Designing a minibinder for a Corynebacterium tyrosine-type recombinase/integrase

How should a small helical protein meet a surface where nonpolar side chains lie among arginines, histidines and a lysine? This site on a Corynebacterium tyrosine-type recombinase/integrase poses that problem: covering nonpolar groups is favorable, but taking water from their polar neighbors has a cost.

Target sequence: MPDALIADALQAAPNDVRLAIEIMAVCGLRRAECACVHARDVEPVGKGWMLRVKGKGGHVRTVPCPARLARRISSAGAWLFPGDDHGHISPAWLGKRVTRYLPEGWTPHKLRHRFASVAYADGGRDLRAVQAALGHASIATTQIYVSTDDDAVARSVQAAWKIAI

Starting binder, 66 residues: YEHIIRMLERMISRVEEQIIVTMLAADLVEPESEEAARRRERTLPYLFRRLEILQRRLEFYRRLAA

The two are predicted to dock like this:
């Protein structure tokens, strides 16, 4: 049900809003992180693509990125979403634009929640992998006995791609 | 055992959702207040402990049903 509503938003949205919705829903970026995506942030790793994310507190993480999104980000040549906030769109303005195309009562936070839920439920039920993909700094305070590795993070994130690919 | 398994699966799903919501709540408020952070720090361990118990019970009943 929720993915059908996101798919409707993707069909209705202009290209830049569609990209923002996809990035948040399938890569799990925060609104502020999405606003700061730059063409340099994607890189090939093995047979796939990784998106480098500069998170809260200066922490950097990488998340698997679908090839189509990675190509679109790379082709921007600069900030994916240009604007007056140090060269990129302000997070508040990006959020307002995205919210306009989401179902009533939904916000960019709901897209990130969708990412986390699907990555967990369909990606091996590995909360540590999901928490790592989300960039949550305090993951060490939880009692997750399953160790996190790059393959577990990739399986979890790739499970979330089913609406954008 | 089918009824018990379904009940445990639904309980597990509710706890999993609460864990995800709790993790993401820190992202909604910047800066997160000290009170909110302490609440989250107490809530997450409780939810993980609850999840572990439910998963062990589910595994037990699934083995009985096999």

All structures and binding effects here come from computation, not measurement. Every swap is in the binder, and each mutant is made from, and compared with, the best design so far.

1. What does E to V at position 16, in the first helix, do? Predicted binding is improved, and the swap is kept. Glutamate offers a hydrogen bond to target Y120 and a salt bridge to target R125. Valine gives up both, stays against the tyrosine and reaches target L127, suggesting that a compact nonpolar group suits this spot better than a charge.

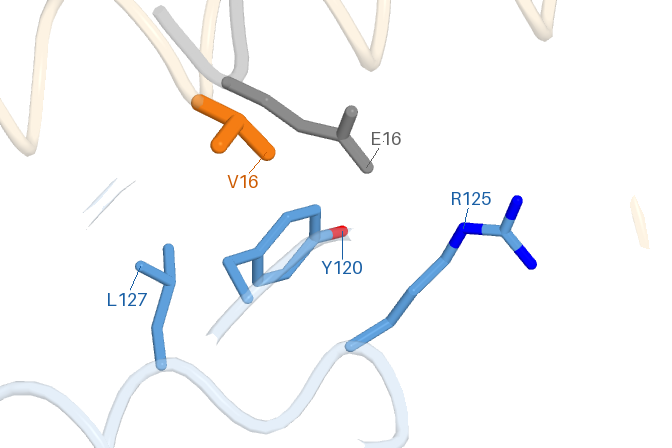
E to V at position 16 near target Y120, R125 and L127, with the old side chain gray, the new one orange and target residues blue. The close-ups each come from a single predicted structure, whose polar contacts are dashed; the discussion ignores those that don't recur across predictions.

2. What about V to M at position 16, I to L at position 19 and L to E at position 24? This mutant is predicted to bind far worse and has no reliable placement. Binder L24 normally nestles among target H109, R112, H113 and L134. Burying a charge there may be costly, though the other swaps could contribute.

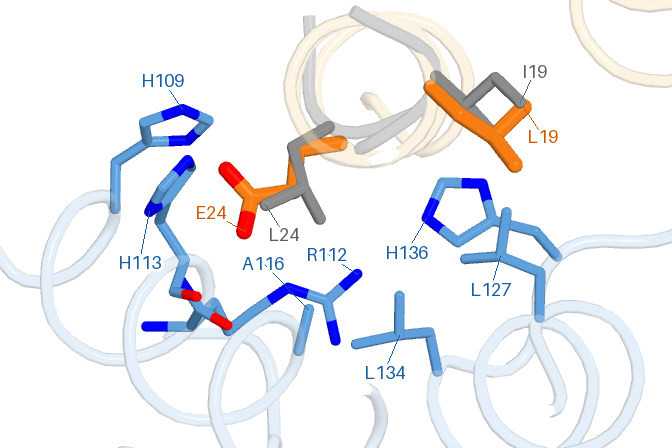
L to E at position 24 and I to L at position 19, overlaid on the earlier pose near target H109, R112, H113 and L127.

3. How does D to Y at position 27 fare? Predicted binding is greatly reduced, and the bound arrangement becomes uncertain. Aspartate forms salt bridges with target R30 and R112 and a hydrogen bond with target H136. A bulky, neutral tyrosine probably cannot replace that charge pairing.

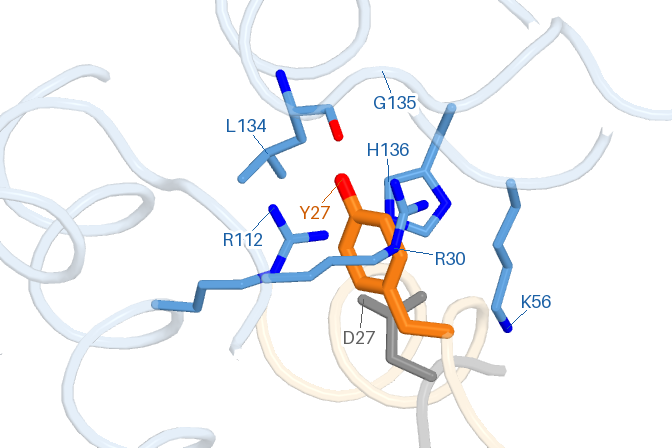
D to Y at position 27, overlaid on the earlier pose near target R30, R112 and H136.

4. Does V to S at position 21 make a difference? Predicted binding is essentially unchanged, so valine stays. Valine only grazes target H113, whereas serine hydrogen-bonds to it. The new bond may merely repay the cost of taking both partners out of water.

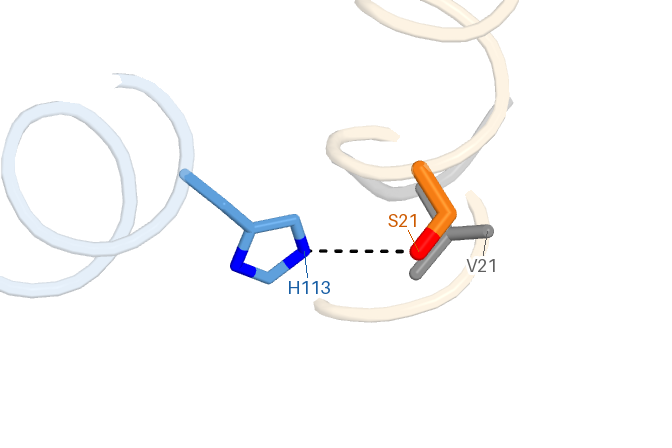
V to S at position 21 beside target H113.

5. What follows from E to I at position 41, in the second helix? The modelled interaction is about as strong as before, and the swap is dropped. Neither side chain holds a lasting contact with the target.

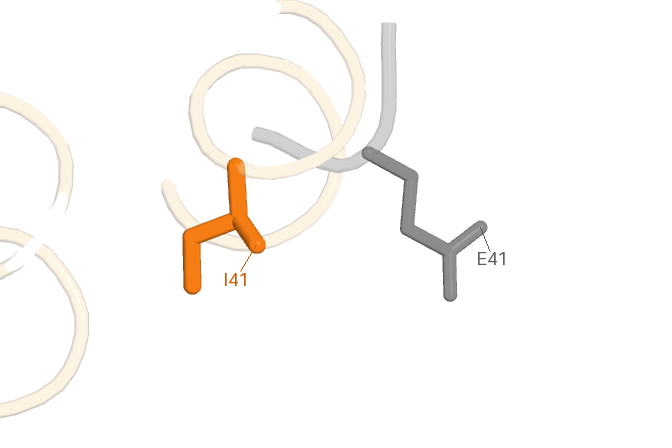
E to I at position 41, with the old binder overlaid on the new pose.

6. And A to P at position 26 with E to F at position 41? Expected affinity holds level, and neither swap is adopted. Alanine's backbone hydrogen bond to target K56 gives way to a glancing contact from proline, while phenylalanine finds no steady partner.

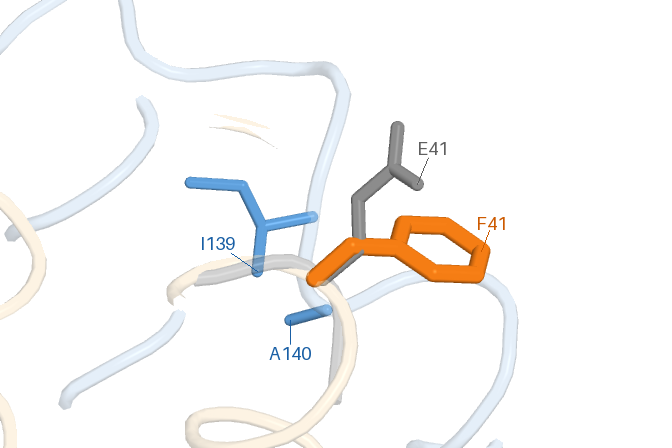
E to F at position 41 near target I139 and A140.

7. What comes of V to W at position 16, A to Q at position 25 and R to Y at position 40? The mutant underperforms in silico and cannot be placed with confidence. Tryptophan may be too large for valine's spot against target Y120 and L127. However, binder A25 and R40 brush target H109 and I139, respectively, so their replacements could matter too.

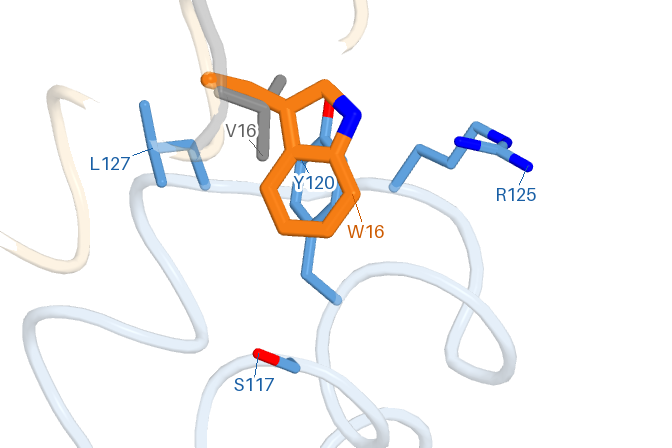
V to W at position 16 near target S117, Y120, R125 and L127.

8. How do I to A at position 19 and E to K at position 41 perform together? They are expected to enhance affinity and are carried forward. Alanine loosens isoleucine's contact with target L127, and lysine has no regular partner. Binder L51 takes over from binder V16 against that target leucine, and binder F48 reaches target Q131. The smaller residue may let the second helix settle closer, although neither swap is tested alone.

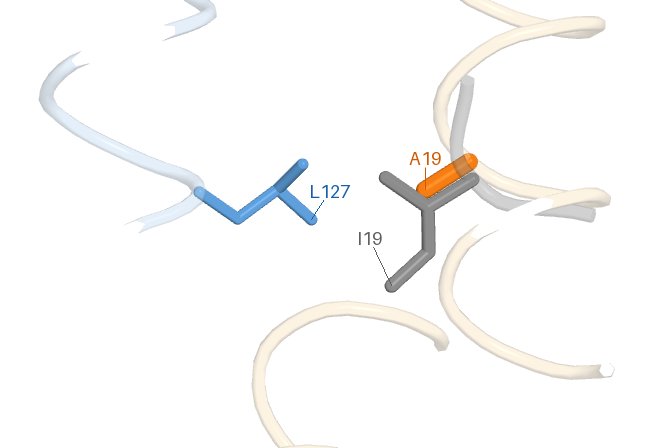
I to A at position 19 beside target L127.

9. What happens with M to F at position 23, A to P at position 26, K to F at position 41 and Q to R at position 55? The modelled interaction gets stronger, making this the best design so far. Binder F23 keeps methionine's contacts with target L127, Q131 and L134 but loses those with target H136. Where glutamine is marginal, binder R55 hydrogen-bonds to target Y120 and the backbone of target R125. Binder P26 and F41 only skim the target. Arginine's reach and the rigid ring at position 23 are plausible contributors, but the credit cannot be divided.

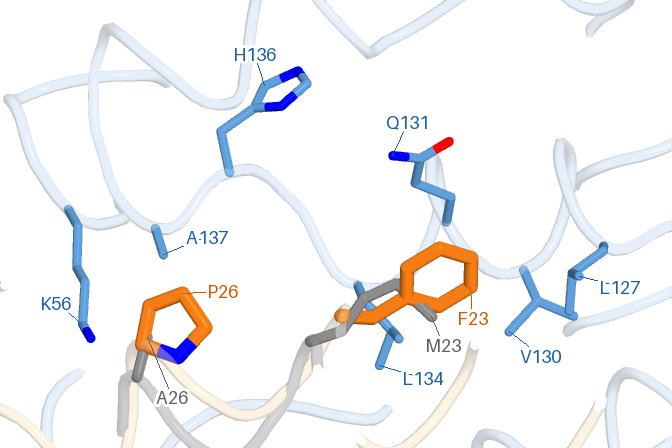
M to F at position 23 and A to P at position 26 near target K56, L127, Q131 and L134.

10. Where do L to T at position 28 and E to D at position 30 lead? Predicted binding is sharply reduced. The shorter side chains lose leucine's packing against target H109 and the loop glutamate's faint contact with target K56. Binder D27 also turns to target H109, abandoning its salt bridges with target R30 and R112, which may explain much of the loss.

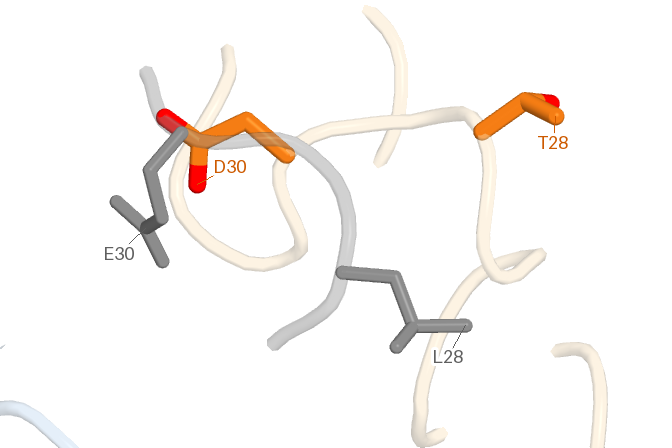
L to T at position 28 and E to D at position 30, with the old binder overlaid on the new pose.

11. What of V to E at position 16, V to E at position 29, F to E at position 41 and R to K at position 62? This combination underperforms badly in silico. Binder E16 regains its polar bonds to target Y120 and R125, but binder R55 loses its hold on that target arginine. The other new residues make little or no contact. The result fits the first mutant's preference for valine, without isolating it.

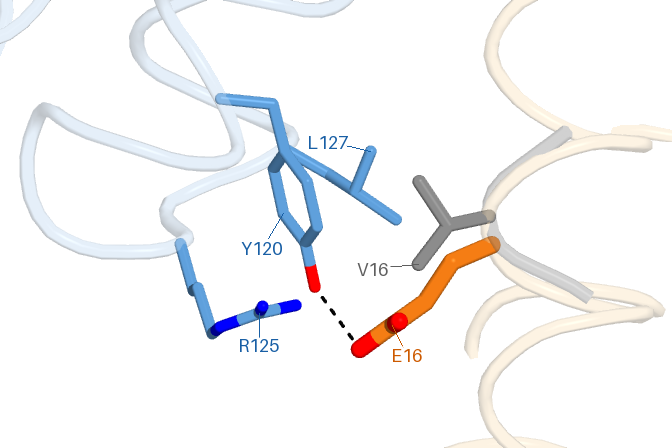
V to E at position 16 near target Y120, R125 and L127.

12. Does P to E at position 31 matter? Predicted binding stays about the same, and proline is retained. This loop position has no steady target contact with either residue.

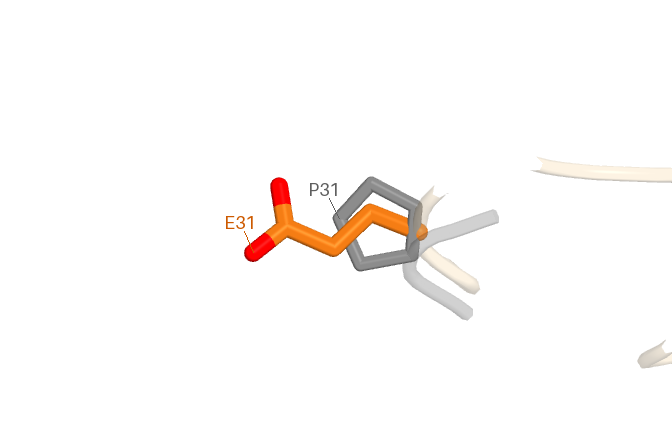
P to E at position 31.

13. What is the effect of A to I at position 19 with L to D at position 28? The pair is expected to reduce affinity. The positions still touch target L127 and H109, respectively, but binder I20, F48 and L51 each lose some packing. Isoleucine may crowd its neighbors, and aspartate may be a poor substitute for leucine's nonpolar surface.

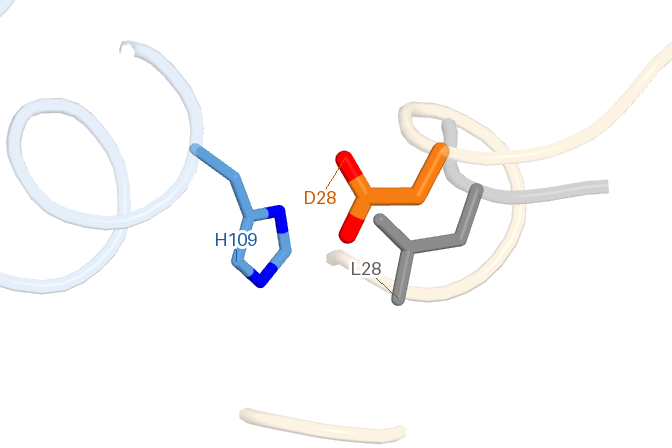
L to D at position 28 beside target H109.

14. How about E to T at position 32, in the loop? The mutant is predicted to bind worse. Neither residue engages the target steadily, so the contacts do not explain the result.

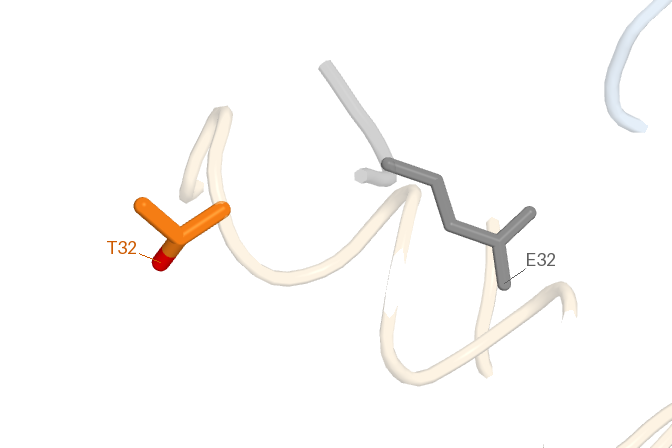
E to T at position 32, with the old binder overlaid on the new pose.

15. What does L to F at position 24 bring? The modelled interaction gets much weaker, with no trustworthy bound structure. Phenylalanine is nonpolar like leucine, so the space among target H109, R112, H113 and L134 probably selects for size and shape.

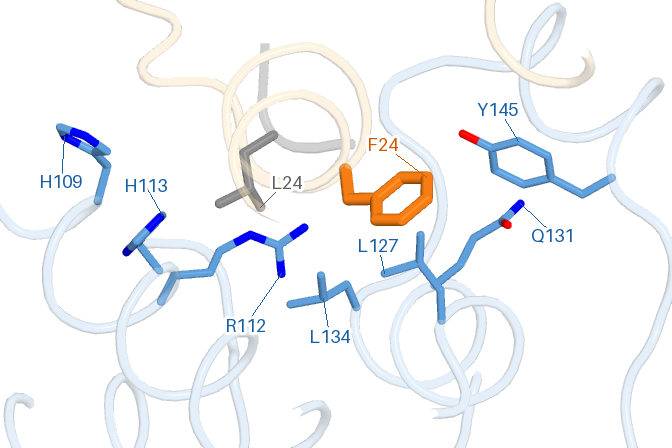
L to F at position 24 near target H109, R112, H113 and L134.

16. How does the binder respond to F to M at position 23, P to D at position 26, E to P at position 30 and F to W at position 48? Predicted binding is reduced by a wide margin, and the binder shifts on the target. Positions 23 and 48 let go of target L127 and its neighbors, position 30 leaves target K56, and binder D26 hydrogen-bonds to target H113. Lost nonpolar packing is a likely cause, though no single swap can be blamed.

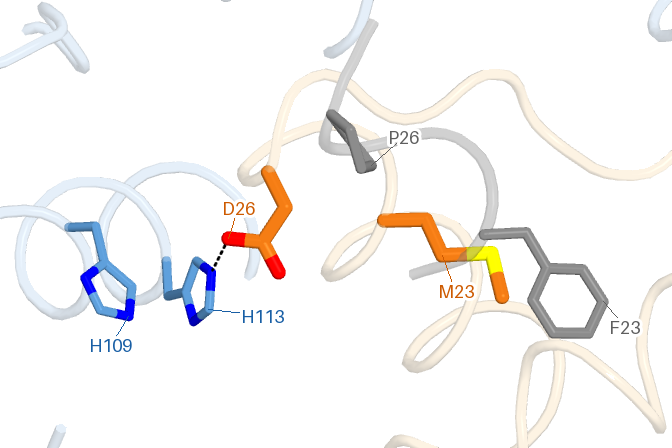
F to M at position 23 and P to D at position 26 near target H109 and H113, with the old binder overlaid on the new pose.

17. What results from F to S at position 48? Expected affinity falls steeply. The ring lies against target L127 and R128, whereas serine scarcely reaches the leucine. New contacts from binder I20, F23 and L44 apparently cannot make up for the missing aromatic surface.

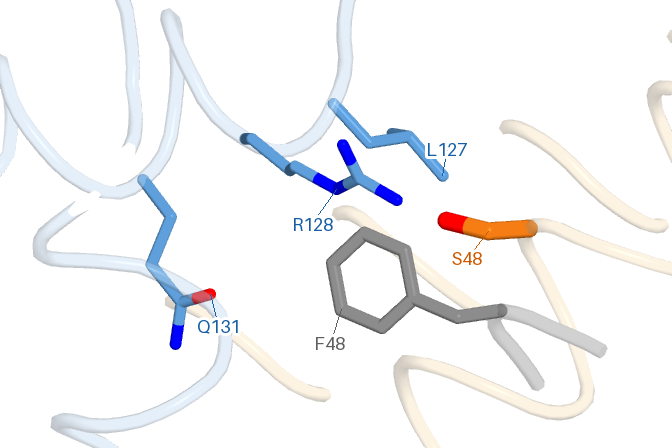
F to S at position 48 near target L127, R128 and Q131.

18. What do S to A at position 13, P to E at position 31 and P to D at position 45 do? This mutant outperforms the best design so far in silico, and all three swaps are kept. None of these positions contacts the target steadily before or after, so the contacts offer no explanation. Alanine favors helices and proline disrupts them, so the swaps at positions 13 and 45 might stabilize the fold.

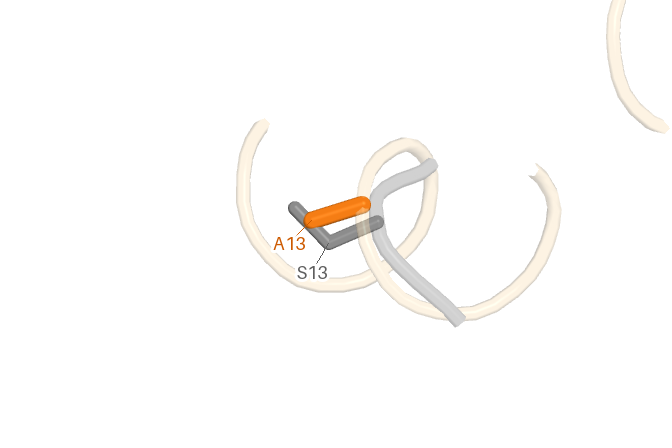
S to A at position 13.

Mutant 18 is the best design overall. It has a confidently modelled interface and is predicted to bind far better than the start.

Final sequence: YEHIIRMLERMIARVVEQAIVTFLAPDLVEEESEEAARRRFRTLDYLFRRLEILRRRLEFYRRLAA

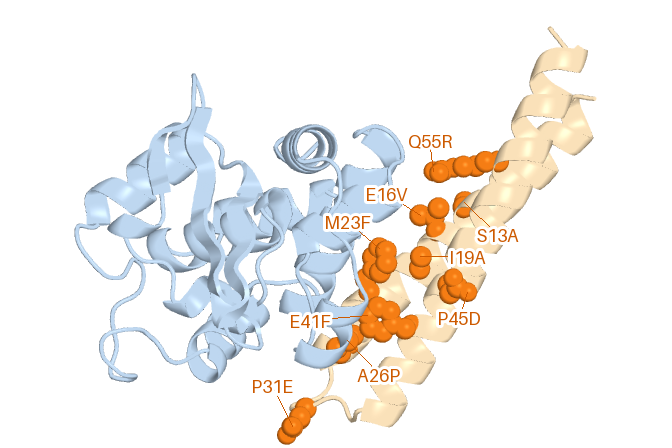
The final complex, with the target pale blue, the binder pale orange and side chains that differ from the start as orange spheres.

The predictions favor a closely fitted nonpolar face on the binder's first helix: compact V16 against target Y120, small A19 beside target L127, I20 against target H113 and A116, and F23 across target L127, Q131 and L134. Leucine suits positions 24 and 28, both next to target H109. From the second helix, aromatic F48 covers target L127 and R128, while F41 meets target T141 and I144, with less evidence that it matters.

Around that face, the predictions favor aspartate at position 27 for target R30 and R112, accompanied by hydrogen bonds from binder E17 to target H113 and from binder R55 to target Y120 and R125. They argue against glutamate at position 16, an aromatic ring at 24 or 27, and a small polar residue at 48. Less directly, the combined swaps caution against bulk at 16 or 19 and polar replacements at 24 or 28.